Editing a nanobody against an unannotated freshwater metagenome protein

The target, an unannotated protein from a freshwater metagenome (possibly one domain of it): MLRDDADALDQLAETEFAAHEPLSLEIARLEKLPKAIRTRVLRLAIYAAGAPTGSLGADHITPIEAFITDWSGQGPSDLPGGVRVSRISGRLSLSR

The starting nanobody, numbered sequentially along its chain: EVQLVESGGGLVQAGGSLRLSCVASGIIISLHAFAWYRQPPGNERDWVATISRGSTNYADSVKGRFTVSRDNAKNTLYLQMNSLEPEDTATYYCWDITSNIWGQGTLVTVSS

Predicted structure:
Amino acid sequence: MLRDDADALDQLAETEFAAHEPLSLEIARLEKLPKAIRTRVLRLAIYAAGAPTGSLGADHITPIEAFITDWSGQGPSDLPGGVRVSRISGRLSLSR
Amino acid sequence: EVQLVESGGGLVQAGGSLRLSCVASGIIISLHAFAWYRQPPGNERDWVATISRGSTNYADSVKGRFTVSRDNAKNTLYLQMNSLEPEDTATYYCWDITSNIWGQGTLVTVSS
């Protein structure tokens, strides 16, 4: 992935994130996003909830994305920094 | 080194106004997205407002009373708070979303 492409994806993700309530993201809206944008928005939301910079790897993001793309009623996911993510009433809810 | 410094907090009576500032260094604010958060005493941080390129968004509890803006020449982000209520009492933080850097906060106390 070229540097110009990564910058554009980052900017698109920030714009999408800014349109959400940061700790309560609408699943239907996230579901329609390209994966590259969706995963970036998820990282931003987790940081907004208080996760430390640099603490998130793919093994943290994959279960959260499954709340959107492979939903089967999973329980909450616990993340670095004491951040907890769950799917409630069509929204992705983040808390500490 | 990226640094954000909030100021403008203080004691104000209900119905009053305050303007908070967040002065950035180490970055150019026009290239970043920012948010304001607040932490009421003894509670968790609450989202207040977000400003990105081309859009702003506000929590329902502050919509119509608070306005976020920026002055690129001064590399400064602002939060104009009008019609303040006691429940607006909190430490207010600016957050550089792009770099994931938080300011130190400025205390706002609204008395009845």

All structures and binding effects described here were computed, not observed.

1. The N57L/N100D variant was set against the starting design, its parent, and its predicted binding was far inferior. In the parent, N57 in CDR2 hydrogen-bonded to the backbone of target A18 and A19, while N100 in CDR3 lay against target Y47 and hydrogen-bonded to target T53. Leucine has no side-chain hydrogen bonds to offer, and aspartate swaps a donor for a negative charge. Either could have mattered, but the variant yielded no reliable complex to inspect.

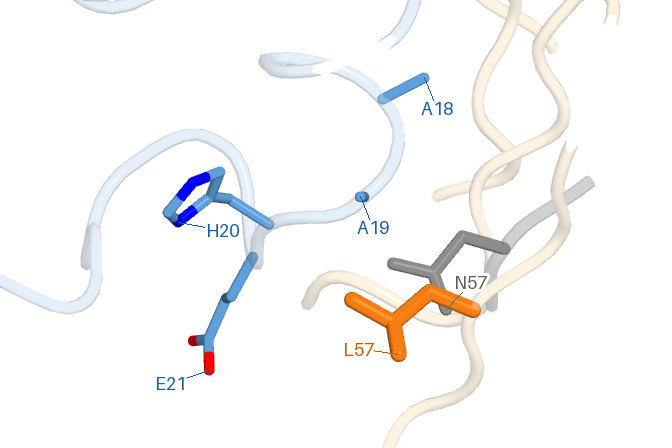
N57L beside target A18, A19, H20 and E21, with the old side chain in gray, the new one in orange and target residues in blue. These views use one predicted model apiece and draw its polar contacts as dashes; the text goes by what most predictions agree on, which may be fewer bonds.

2. The R53N/N57Q variant's predicted affinity sank far below the parent's. R53 in CDR2 had rested on target Q11 and hydrogen-bonded to it, a reach that asparagine might not match. Glutamine kept the amide at binder position 57 but added a carbon, perhaps too much so near the target backbone. With no dependable binding geometry, both explanations remained guesses.

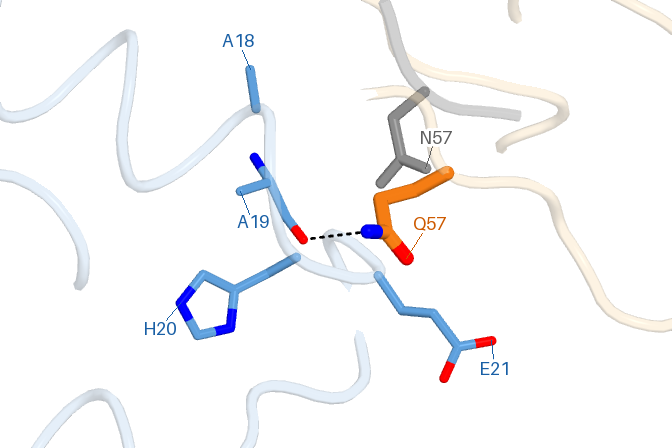
N57Q beside target A18, A19, H20 and E21.

3. The computed verdict on L31N/A33I was greatly improved binding. In CDR1, A33 had contacted only target E14, whereas I33 also reached F17 and L44, hydrophobic helix residues well suited to a branched aliphatic side chain. L31 had made no stable contact and N31 only grazed target E14, so isoleucine seemed the likelier contributor, though it was not tested alone. The binder also shifted. R53 traded its hydrogen bond to target Q11 for a salt bridge with E14, W95 in CDR3 moved from target F17 onto P22 and L23, and N57 lost its bond to target A18. This variant became the parent.

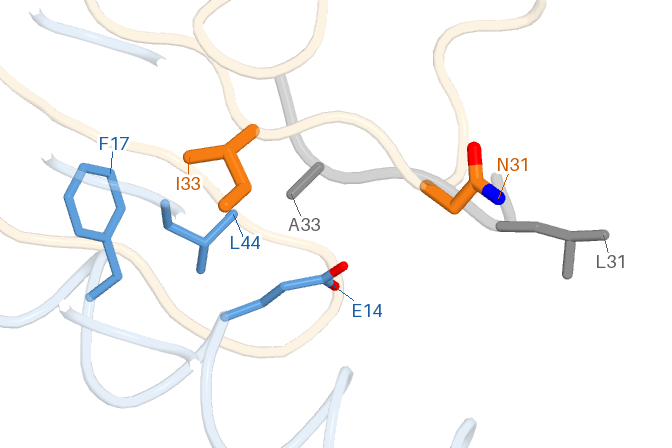
A33I and L31N with target E14, F17 and L44.

4. Modelled binding after I33V/N57K deteriorated sharply. Valine shortened the side chain that had spanned target E14, F17 and L44, and lysine put a long, charged chain where N57 had met the backbone of target A19. Thinner packing and crowding were both plausible, but the variant could not be placed on the target with confidence.

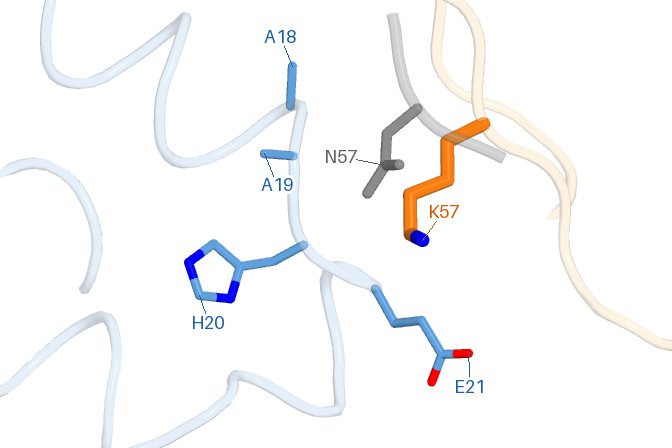
N57K beside target A18, A19, H20 and E21.

5. Variant R53L/N100R showed essentially no change in predicted affinity. L53 gave up the arginine's contact with target Q11 and its salt bridge to E14, finding no lasting replacement. N100 had hydrogen-bonded to the backbone of target A48, while the longer R100 bonded to the backbone of target Y47 and A51 and to target T53. A loss may have offset a gain, or neither may have mattered much. The parent was retained.

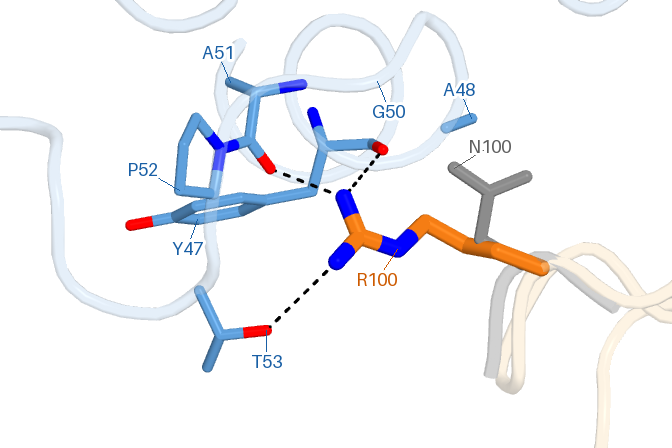
N100R with target Y47, A48, G50, A51, P52 and T53.

6. Set against the parent, I33P/W95L was predicted to bind far less well. Proline removed a backbone NH and the reach that I33 had toward target F17 and L44. Leucine offered much less surface than the tryptophan that had covered target P22, L23 and A48. No credible complex emerged, possibly because two hydrophobic contacts were disturbed together.

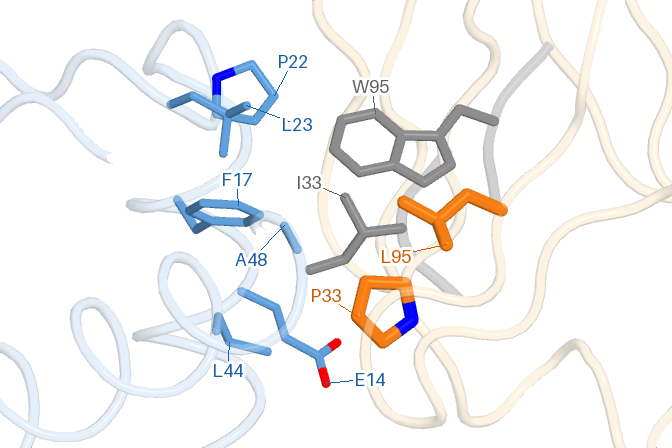
I33P and W95L with target E14, F17, P22, L23, L44 and A48.

7. The T50H/S52I variant's expected affinity fell well below the parent's. In CDR2, T50 had sat against target A18, and S52 had brushed target E14, T15 and A18. Both replacements were bulkier and may have lacked room against this helix, although no trustworthy model was available to show a clash.

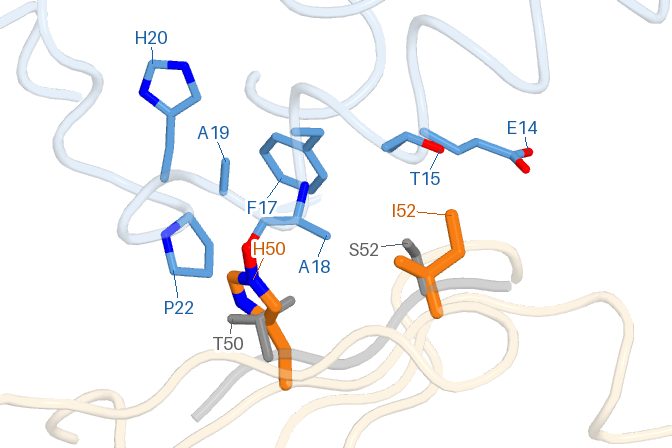
T50H and S52I with target E14, T15, F17, A18, A19, H20 and P22.

8. The modelled verdict on S55H/W95I was greatly reduced binding. Histidine placed a ring where the CDR2 serine had lightly touched target T15 and A18, and isoleucine removed the broad indole from target P22, L23 and A48. The binding geometry was left uncertain, and the cost could have come from added bulk, lost packing or both.

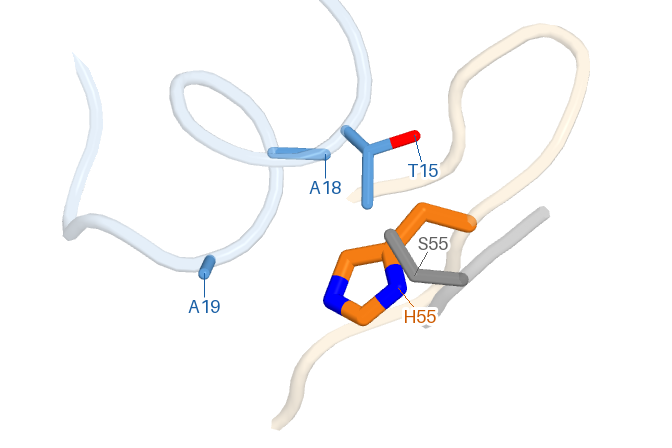
S55H beside target T15, A18 and A19.

9. Predicted binding after I33Y/W95V deteriorated severely. Tyrosine brought a rigid, polar-tipped ring to the site I33 had occupied against target E14, F17 and L44, while valine was far smaller than W95. Again no convincing complex formed. Leucine, isoleucine and valine at binder position 95 had now all accompanied large losses, suggesting a need for the tryptophan's breadth, though each came with a second edit.

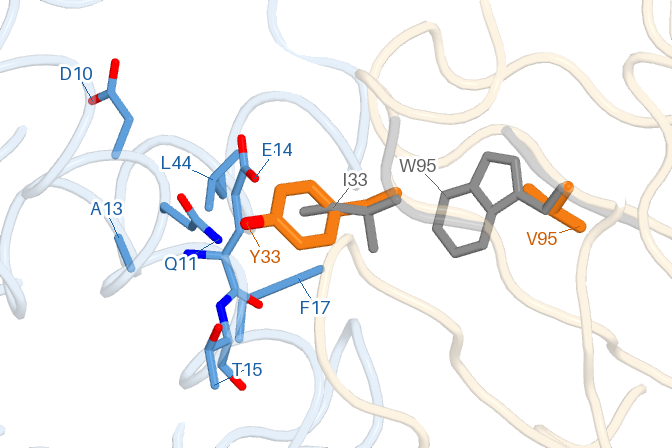
The I33Y/W95V variant laid onto the earlier design's pose, with target D10, Q11, A13, E14, T15, F17 and L44.

10. Variant S52K/R53K showed a large loss in computed affinity. Extra positive charge near target E14 might seem attractive, but K52 needed much more space than serine, and K53 lacked the guanidinium that had formed the salt bridge. No reliable placement was found. Since variant 5 had tolerated losing that bridge, crowding at binder position 52 was a reasonable suspect.

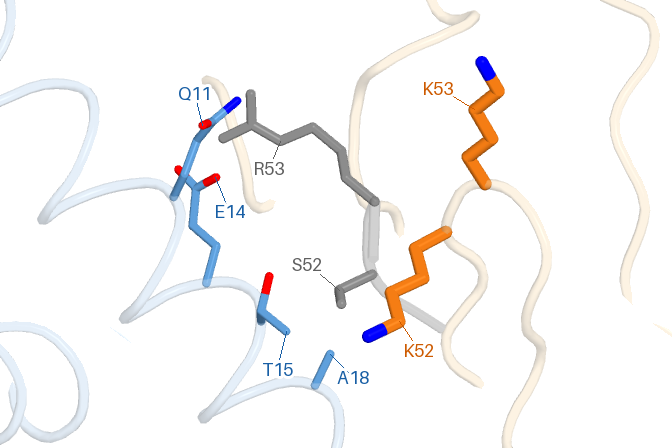
S52K and R53K with target Q11, E14, T15 and A18.

11. The G54L/N57G variant was compared with the parent, and its predicted binding was superior. In CDR2, G54 had made no consistent contact, and L54 only skimmed target Q11. G57 gave up the asparagine's hydrogen bond and packing at target A19, keeping a light touch on A18 and A19. Binder S55 settled against target T15, while R53 left target Q11 and N100 lost its bond to target A48. These contacts did not readily explain the gain, though removing a side chain may have let the loop sit more comfortably. This variant became the parent.

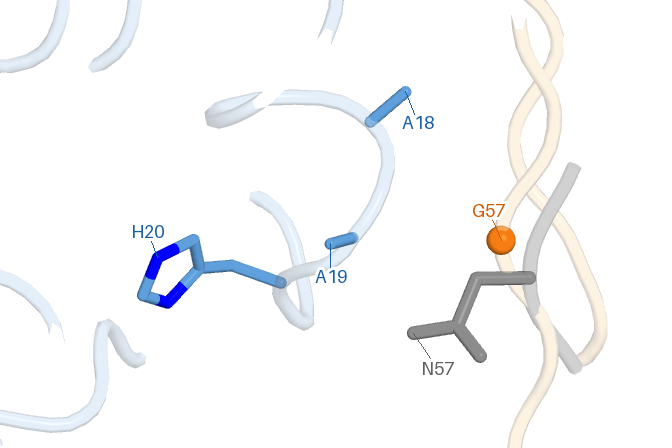
N57G beside target A18, A19 and H20.

12. The I33W/S52K variant's modelled affinity sank below the parent's. W33 kept the isoleucine's contacts with target E14 and F17 and added A18. K52 packed on target E14, as serine had, and also formed a salt bridge with it. Elsewhere, framework Y37 exchanged packing on target P22 for a hydrogen bond to E21, S55 left target T15, and W95 left target A48. The larger side chains apparently made their new contacts at the expense of the surrounding fit.

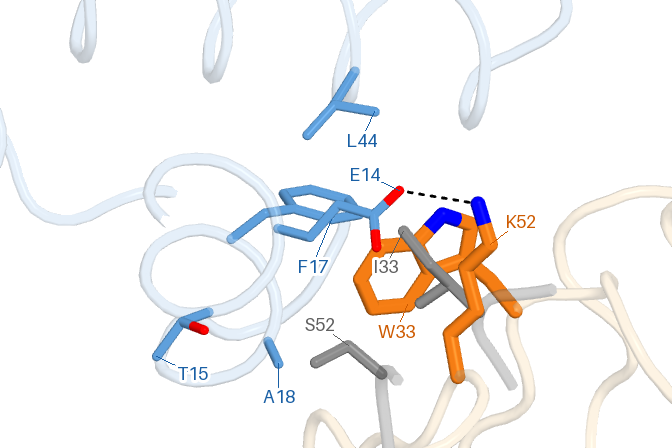
I33W and S52K with target E14, T15, F17, A18 and L44.

13. The predicted verdict on S52N/I97N was much weaker binding. I97 in CDR3 had nestled against target F17, P22 and A48, but N97 kept only A48, and its polar amide was a poor match for that hydrophobic patch. N52 merely grazed target E14, F17 and A18, where serine had packed on E14. Binder S55 gained a hydrogen bond to target T15, but I33, Y37 and T50 lost their packing on target E14, P22 and A18, respectively, suggesting a generally looser interface.

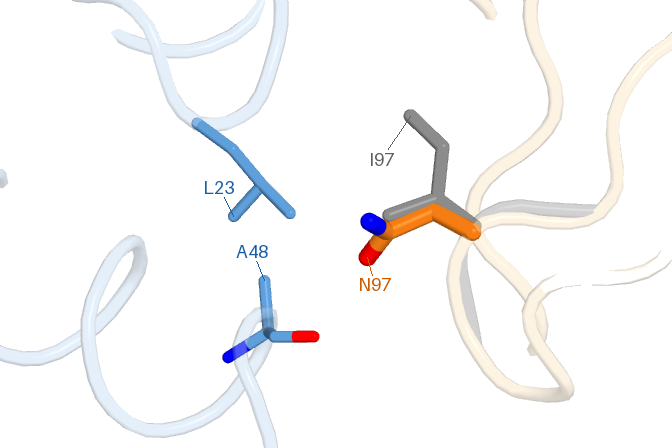
I97N with target L23 and A48, the old binder laid onto the new pose.

14. Computed binding after I33V/N100E deteriorated greatly. V33 still met target F17 but no longer reached E14. N100 had only brushed target A48 and G50, and E100 was similarly marginal near target Y47, G50 and A51. Lost packing may have contributed, as may a negative charge near backbone carbonyls, but the small contact changes did not fully account for so large a drop.

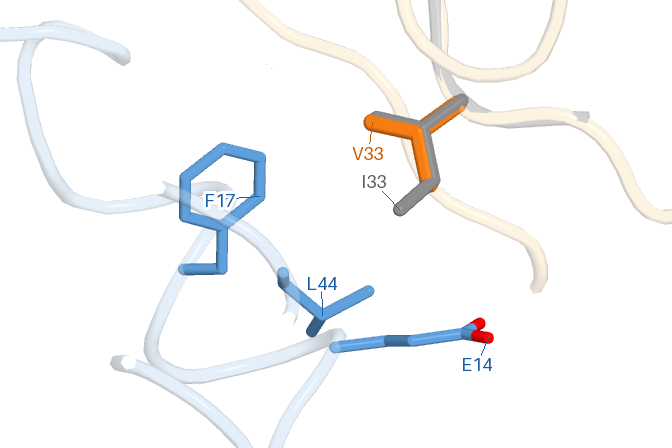
I33V with target E14, F17 and L44.

15. Variant S52A/S55G showed a gain in predicted affinity. A52 preserved the serine's packing on target E14 without a hydroxyl to satisfy, while G55 reduced the packing on target T15 to a light touch on T15 and A18. Binder G57 now formed a backbone-to-backbone hydrogen bond with target A18, I33 regained target L44, and R53 returned to target Q11. Together, the smaller residues probably let CDR2 lie closer to the helix. This variant became the parent.

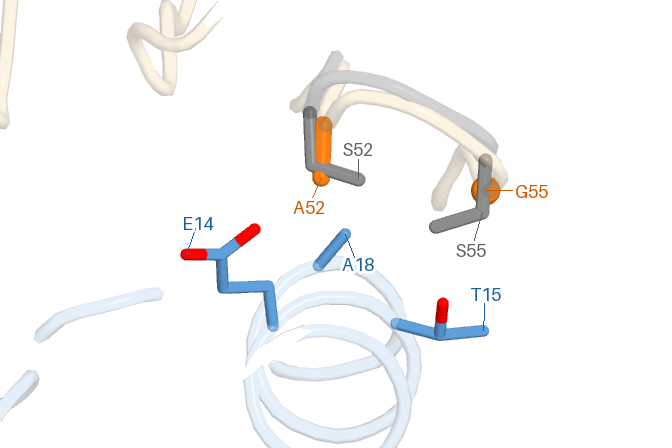
S52A and S55G with target E14, T15 and A18.

16. Against this parent, T50E/R53Y was predicted to bind far worse. E50 extended the threonine's contact with target A18 to F17 and P22, but in doing so brought a carboxylate into nonpolar surroundings. Y53 stayed against target Q11 and lost the salt bridge to E14. Burying a charge was a plausible cost, although the two edits were not separated.

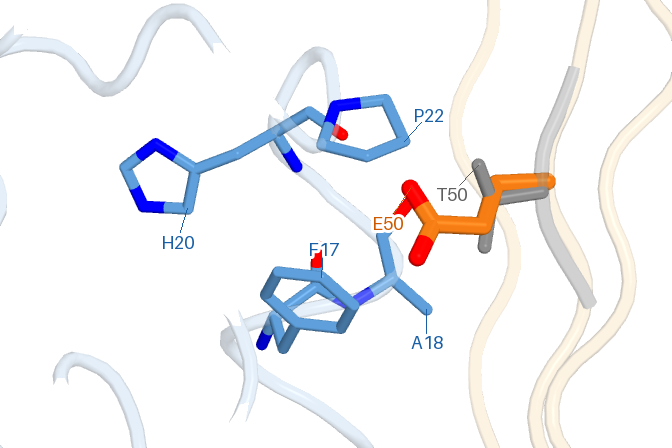
T50E with target F17, A18, H20 and P22.

The best design was variant 15, which carried L31N/A33I/S52A/G54L/S55G/N57G and was predicted to bind far better than the start, with a confidently modelled interface: EVQLVESGGGLVQAGGSLRLSCVASGIIISNHIFAWYRQPPGNERDWVATIARLGTGYADSVKGRFTVSRDNAKNTLYLQMNSLEPEDTATYYCWDITSNIWGQGTLVTVSS

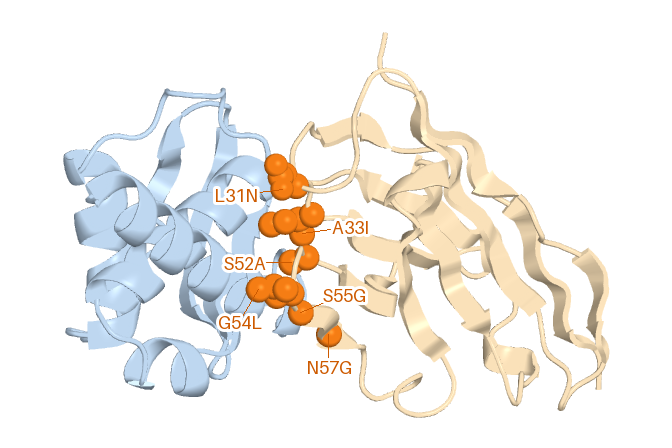
The whole final complex, with the target in pale blue, the binder in pale orange and side chains that differ from the start as orange spheres.

The predictions favored hydrophobic coverage of target F17, P22, L23, L44 and A48. On the binder, that meant isoleucine at 33, a broad tryptophan at 95 and a nonpolar isoleucine at 97, with framework Y37 on target P22 and W47 along target H20 to P22. Against the target helix from E14 to A19, they favored a compact CDR2: threonine at 50, alanine at 52 and glycine at 55 and 57, with the G57 backbone bonding to target A18. Binder R53 suited target Q11 and E14, although it could be replaced when N100R came with the change.

The predictions disfavored variants with bulkier residues at binder positions 50, 52, 55 or 57, smaller or aromatic ones in place of I33, aliphatic ones at 95, a polar one at 97, or acidic ones at 50 or 100. Because edits always came in pairs, these preferences were inferred from patterns. Overall, close nonpolar packing and room for the CDR2 backbone appeared to count for more than added polar contacts.